# Substitutions in a nanobody designed against a DUF6894 protein

The target was a DUF6894 domain-containing protein from Bradyrhizobium.

Target sequence: MPKFYFNICSGDRLNDRDELGQELPDRRAAWEVATRYAGDCLRDLDGDLQPDDDWRLEVQTEDGARVLQISIRASLG

Starting nanobody, numbered sequentially along the chain: QLQLVESGGGLVQAGGSMRLSCAASRNIKKFSMGWHRQAPGKQRELVAKIIYSLATYADSVKGRFTISRDNTKNTVYLQMNSLKVEDTAVYYCAATSQSSSEEYWGQGTQVTVSS

This is the structural model for those sequences.
Amino acid sequence: MPKFYFNICSGDRLNDRDELGQELPDRRAAWEVATRYAGDCLRDLDGDLQPDDDWRLEVQTEDGARVLQISIRASLG
Amino acid sequence: QLQLVESGGGLVQAGGSMRLSCAASRNIKKFSMGWHRQAPGKQRELVAKIIYSLATYADSVKGRFTISRDNTKNTVYLQMNSLKVEDTAVYYCAATSQSSSEEYWGQGTQVTVSS
Repeated sequence: MPKFYFNICSGDRLNDRDELGQELPDRRAAWEVATRYAGDCLRDLDGDLQPDDDWRLEVQTEDGARVLQISIRASLG
Repeated sequence: QLQLVESGGGLVQAGGSMRLSCAASRNIKKFSMGWHRQAPGKQRELVAKIIYSLATYADSVKGRFTISRDNTKNTVYLQMNSLKVEDTAVYYCAATSQSSSEEYWGQGTQVTVSS
């Protein structure tokens, strides 16, 4: 099975590199994992998501190609 | 400024189960928490890591070990099932601050798997 790596970034900063990865059958499975994880991450941020910050959950394959990304940006009104 | 104390290690037969705990001296919600192990004569290796609710595992333990955290108790767990002699090592709890990249380590707990 292909291996996918789930990295958390904010702006140009790499907040957490996924050193271990997960074996998943395909990109659809990786997308399902990514959406679940992004929701959990947003809940746990507890206000640490800064306005205009570019929070991203980036999914890469073993060769380093980015195949999926979920971006969350907050803005002041 | 963050202290980590591991517990739960000991002697177990191959095929058995064991649960390690890592108690933190303060809130760990915003830390990347991990379990590493070091067998005699080998380099320390990361075996499991959890950040928020994202858990990942080394191939050698995948399907047998489960990392979890309880932020209300400031505690991280490593459930180890189907233990093998090769899992014999000192297991260390580690925490990395996401904002400062500072690392904190526990003293380790010995896990010995007998055949």

All structures and outcomes below were predicted rather than measured, and real binding may differ.

## Mutant 1: Lys49Pro and Leu54Asp

The predicted binding call for Lys49Pro with Leu54Asp was a large loss. In the starting design's CDR2, Lys49 formed salt bridges with target Asp16 and Glu19 and hydrogen-bonded to the Arg17 backbone, while binder Leu54 rested against target Tyr37. The mutant could not be placed reliably, so its contacts were unknown. Removing a positive charge and adding a negative one plausibly suited this acidic surface poorly.

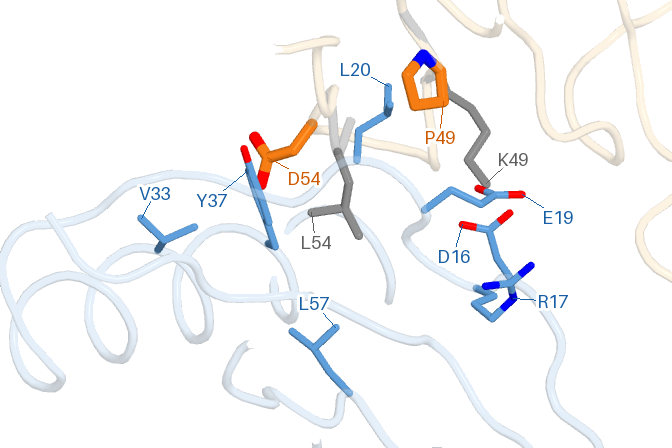
Lys49Pro and Leu54Asp laid onto the earlier pose near target Asp16, Glu19 and Tyr37, with old side chains gray, new ones orange and target residues blue. Throughout, dashed lines are the polar contacts of just the one model drawn; the discussion ignores those that don't recur across predictions.

## Mutant 2: Lys30Asn and Lys49Tyr

Lys30Asn with Lys49Tyr in the binder greatly weakened predicted binding. Lys30, in CDR1, had paired with target Asp48, so both substitutions removed lysines engaged in salt bridges. No dependable arrangement of the complex emerged. Lost charge pairing was a likely cause, though the two positions could not be separated.

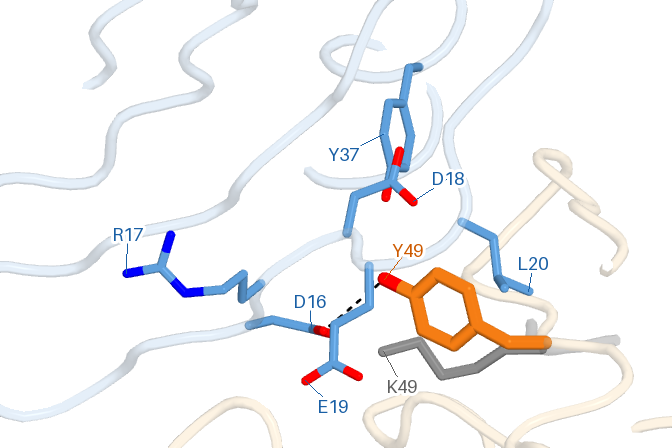
Lys49Tyr beside target Asp16, Arg17 and Glu19.

## Mutant 3: Tyr52Arg and Leu54Asn

Modelled binding strength for the Tyr52Arg and Leu54Asn mutant seemed lower than for the working design. In CDR2, Tyr52 had packed against target Ile8, Cys41 and Asp44. Arginine formed salt bridges with target Asp40 and Asp44 but lay near the positive Arg43, and binder Asn54 only grazed target Gln22 and Tyr37. Binder Ser53 also lost its hydrogen bond to target Asp40. Repulsion and lost contacts may have outweighed the new bridges.

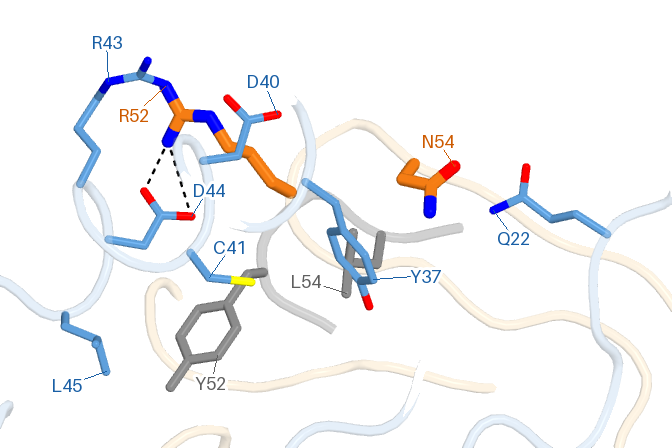
Tyr52Arg and Leu54Asn near target Tyr37, Asp40, Arg43 and Asp44.

## Mutant 4: Tyr52Leu and Leu54Val

The Tyr52Leu and Leu54Val mutant was predicted to bind the target worse. Both positions had faced the target helix carrying Tyr37 and Cys41, and both received smaller, nonpolar side chains. The modelled complex was too uncertain for contacts to explain the decline. The starting sequence remained the working design.

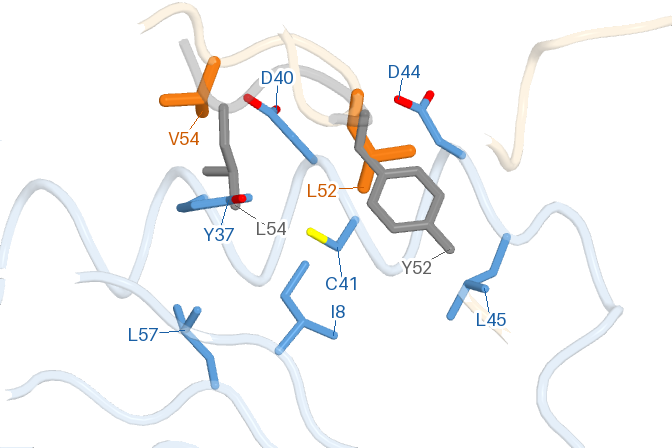
Tyr52Leu and Leu54Val near target Ile8, Tyr37 and Cys41.

## Mutant 5: Tyr52Ser

With Tyr52Ser in place, the mutant was expected to outperform the working design by a wide margin. Serine gave up the ring's contact with target Ile8, but sat against Tyr37 and Cys41 and hydrogen-bonded to Asp44 and the Asp40 backbone. A hydroxyl on a short side chain apparently fitted this helix better than a bulky ring. Tyr52Ser was carried forward.

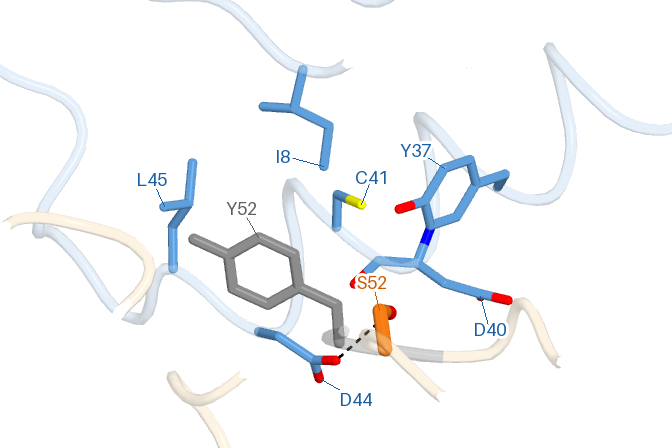
Tyr52Ser beside target Tyr37, Asp40, Cys41 and Asp44.

## Mutant 6: Ile51Thr and Gln98Met

The computed binding call for Ile51Thr with Gln98Met was a gain. In CDR2, Ile51 had packed against target Ile8, Asp16 and Tyr37; threonine kept the Tyr37 contact and hydrogen-bonded to Asp16, as binder Thr96 now did too. In CDR3, Met98 retained glutamine's backbone hydrogen bond to target Asn15 and added packing against Ile8, Cys41, Asp44 and Leu45.

Either a polar partner for the aspartate or cover for this largely nonpolar patch could have helped. Both substitutions entered the working design.

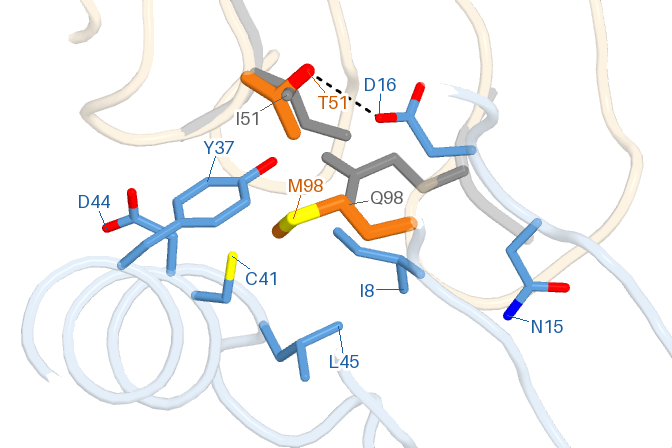
Ile51Thr and Gln98Met among target Ile8, Asn15, Asp16, Tyr37 and Leu45.

## Mutant 7: Tyr57Trp and Ser100Asn

Tyr57Trp with Ser100Asn left predicted binding essentially as it was. Either ring at CDR2 position 57 merely brushed target Leu20, and CDR3 position 100 stayed at the fringe near target Asn15. The salt bridge from framework Asp59 to target Lys3 and the bond from binder Thr96 to target Asp16 disappeared without evident cost. Neither substitution was kept.

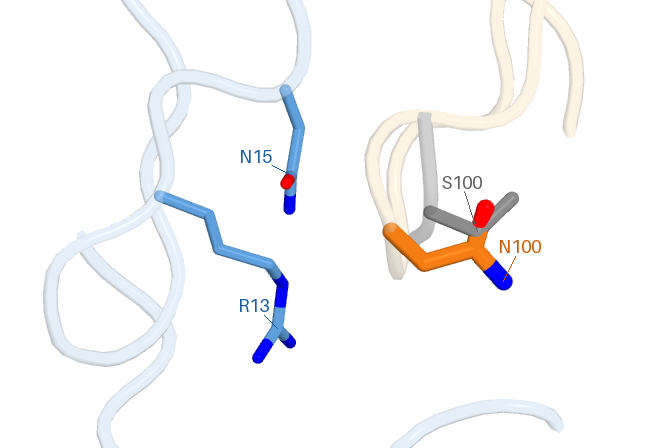
Ser100Asn near target Arg13 and Asn15.

## Mutant 8: Ser97Asn and Ser101Thr

Computed binding strength for the Ser97Asn and Ser101Thr mutant seemed level with the working design. These CDR3 serines had made only glancing contact with target Asn15 and Arg13, respectively, and their replacements found no consistent partner. Both positions probably contributed little, and the serines stayed.

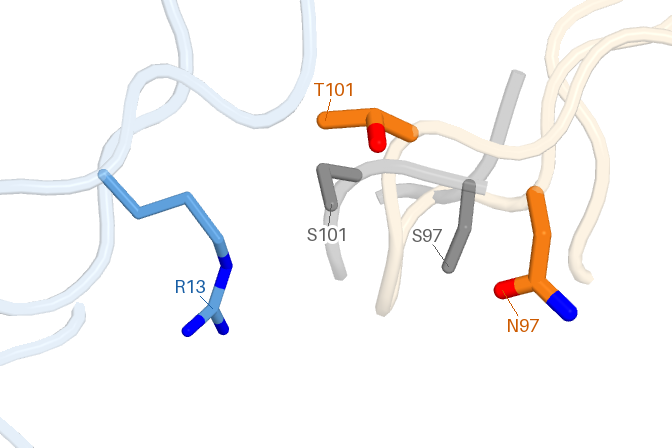
Ser97Asn and Ser101Thr with target Arg13.

## Mutant 9: Ser52Lys

The Ser52Lys mutant was predicted to bind far worse. Lysine formed a salt bridge with target Asp44 and lay along the helix, but serine's hydrogen bond to the Asp40 backbone was gone. Binder Ser53 also lost its packing against target Asp40. Position 52 appeared to need a small hydrogen-bonding group more than a complementary charge, and serine was retained.

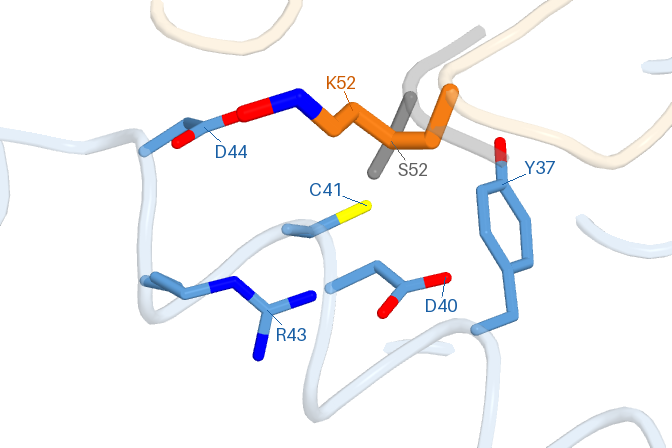
Ser52Lys beside target Tyr37, Asp40, Cys41 and Asp44.

## Mutant 10: Thr56Ser and Ser99Arg

With Thr56Ser and Ser99Arg introduced, the mutant was expected to surpass the working design as a binder. In CDR3, Ser99 had scarcely reached the target, whereas arginine formed a salt bridge with target Asp48 and a backbone hydrogen bond to Arg13. In CDR2, Ser56 preserved the packing against target Leu20, while binder Leu54 and Ala55 gained contacts with target Gln22.

The long, positive side chain offered a plausible explanation, but neither substitution was tested alone. Both were carried forward.

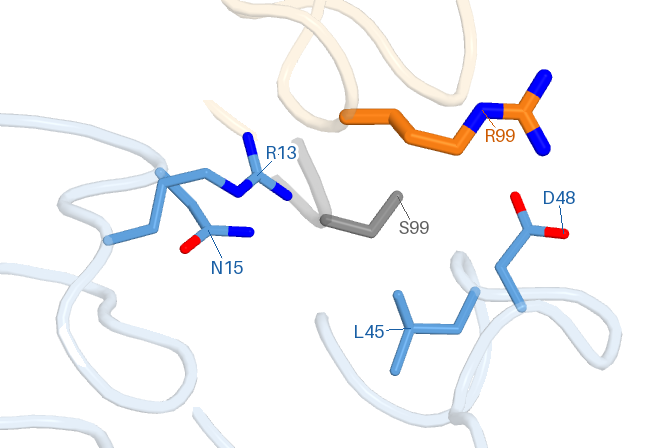
Ser99Arg near target Arg13, Asn15, Leu45 and Asp48.

## Mutant 11: Lys29Arg and Thr51Arg

The modelled binding call for Lys29Arg with Thr51Arg was a large loss. In CDR1, Arg29 kept lysine's contacts with target Asp44 and Asp46. Binder Arg51 made salt bridges with target Asp16 and Asp18 and hydrogen bonds to Tyr37 and the Phe6 and Asp16 backbones, while binder Met98 came away from target Ile8. These mostly favorable-looking contacts did not explain the drop, although crowding at position 51 was possible.

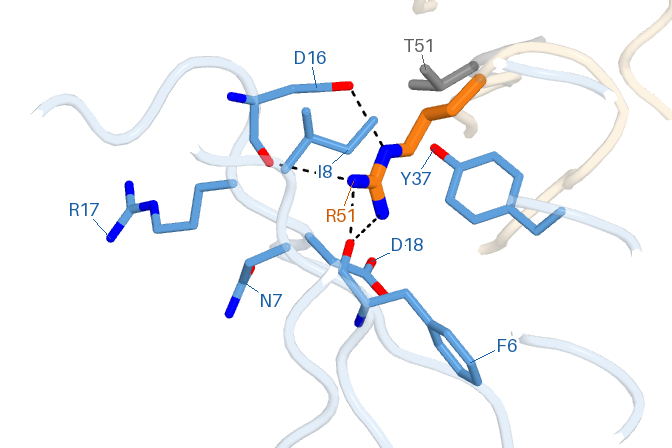
Thr51Arg among target Phe6, Asp16, Asp18 and Tyr37.

## Mutant 12: Lys49Gln and Met98Asn

Lys49Gln with Met98Asn sharply weakened predicted binding. Glutamine still hydrogen-bonded to the target Arg17 backbone but could not replace the salt bridges with Asp16 and Glu19. Binder Asn98 lay against target Leu14 and Asp16 instead of Ile8, and binder Ser32 and Thr51 both lost their hydrogen bonds to target Asp16. Disruption around that aspartate probably mattered, as might the lost nonpolar contact.

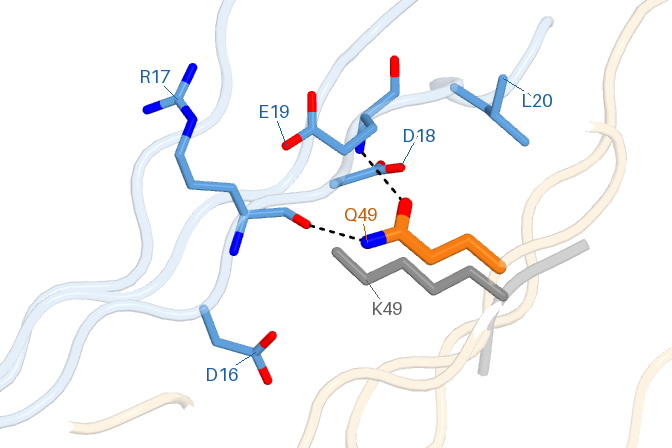
Lys49Gln beside target Asp16, Arg17 and Glu19.

## Mutant 13: Lys29Arg

Predicted binding strength for Lys29Arg alone seemed level with the working design. Arginine preserved the salt bridge with target Asp46 and the packing against Asp44, so either positive residue appeared to serve. This pointed to Thr51Arg as the likely source of the loss in mutant 11. Lys29 was retained.

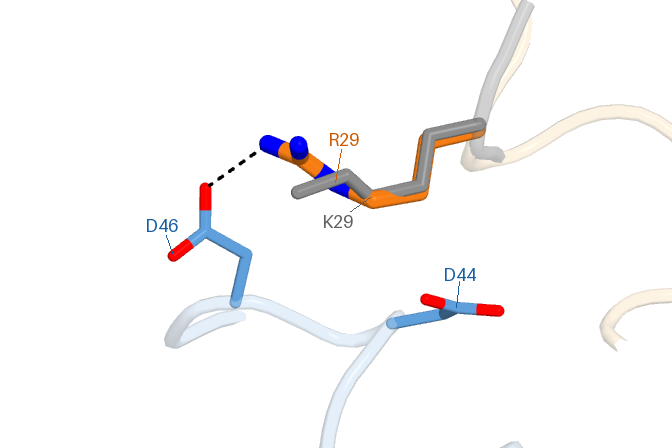
Lys29Arg beside target Asp44 and Asp46.

## Mutant 14: Ser53Ile

The Ser53Ile mutant was computed to bind the target worse. This CDR2 serine had hydrogen-bonded to target Asp40; isoleucine, lacking a hydroxyl, leaned against Arg36 and Tyr37 instead. Binder Thr51 also lost its hold on target Asp16, and binder Ser52 its contact with target Cys41. The added packing apparently did not repay those losses.

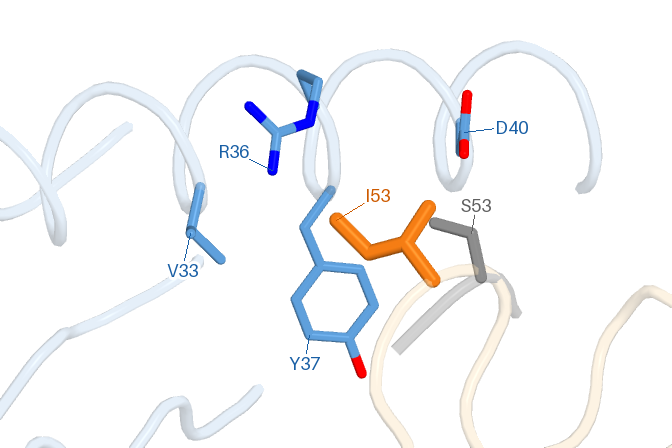
Ser53Ile near target Val33, Arg36, Tyr37 and Asp40.

## Mutant 15: Ser32Val

If Ser32Val went ahead, the working design was expected to remain much the better binder. In CDR1, Ser32 had hydrogen-bonded to target Asp16, whereas valine set a nonpolar group against it. Binder Thr51 lost its bond to the same aspartate, and binder Lys49 traded target Arg17 and Glu19 for Asp18 and Leu20. The serine therefore seemed to support a wider polar network.

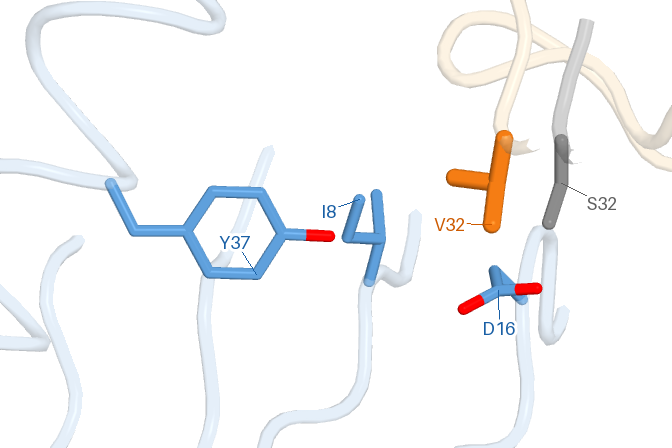
Ser32Val near target Ile8, Asp16 and Tyr37.

## Mutant 16: Lys49Arg and Ser56Leu

The predicted binding call for Lys49Arg with Ser56Leu was a large loss. Arginine kept the bonds to target Asp16 and Arg17 but paired with Asp18 in place of Glu19, while leucine touched both Asp18 and Leu20. Framework Leu46 lost contact with target Glu19, as did binder Leu54 and Ala55 with target Gln22. Since charge was conserved, extra bulk at either position may have unsettled CDR2.

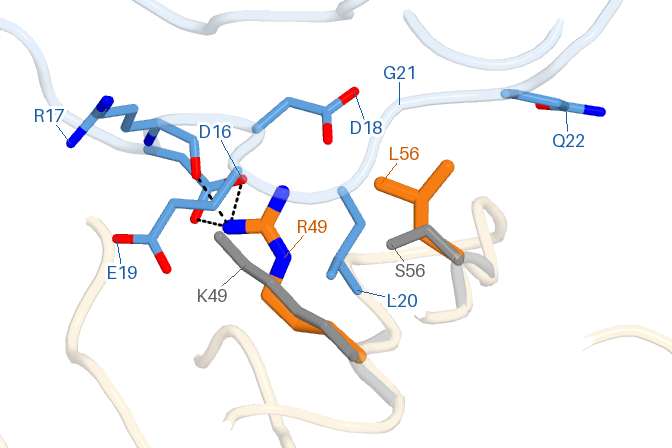
Lys49Arg and Ser56Leu along target residues Asp16 to Gln22.

## The final design

Mutant 10 was the best design overall, with predicted binding far better than the start and a confidently modelled interface. It carried Ile51Thr, Tyr52Ser, Thr56Ser, Gln98Met and Ser99Arg.

Final sequence: QLQLVESGGGLVQAGGSMRLSCAASRNIKKFSMGWHRQAPGKQRELVAKITSSLASYADSVKGRFTISRDNTKNTVYLQMNSLKVEDTAVYYCAATSMRSSEEYWGQGTQVTVSS

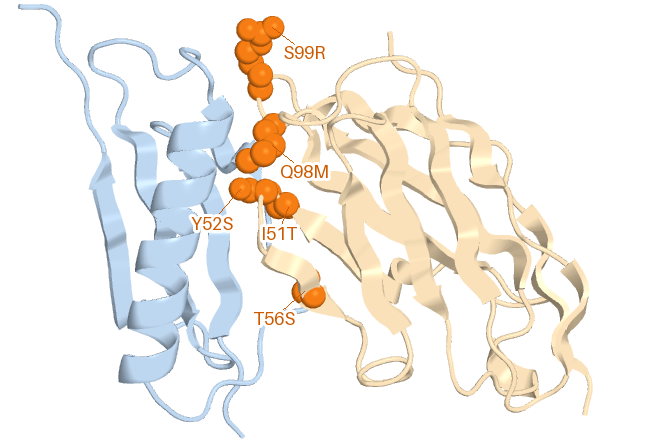
The whole final complex, with the target pale blue, the binder pale orange and side chains that differ from the start as orange spheres.

## What this target wants from a binder

The predictions favored a close polar fit around target Asp16, supplied by binder Lys49 and the small hydroxyl side chains of Ser32 and Thr51. Every mutant that replaced Lys49 fared far worse, even with arginine, although each carried a second substitution. Against the target helix, the predictions favored serines at binder positions 52 and 53, bonding to target Asp44 and Asp40.

Positive side chains at binder positions 29, 30 and 99 complemented target Asp46 and Asp48. Nonpolar contacts completed the interface: binder Met98 on target Ile8, Leu54 on target Phe6 and Tyr37, and Leu46 on target Leu20. The substitutions tried at binder positions 57, 97, 100 and 101 made little difference.

The predictions disfavored long or bulky side chains at binder positions 51 and 52, even when they added salt bridges, and nonpolar replacements for Ser32 or Ser53. On this acidic surface, added positive charge appeared useful only where there was room for it.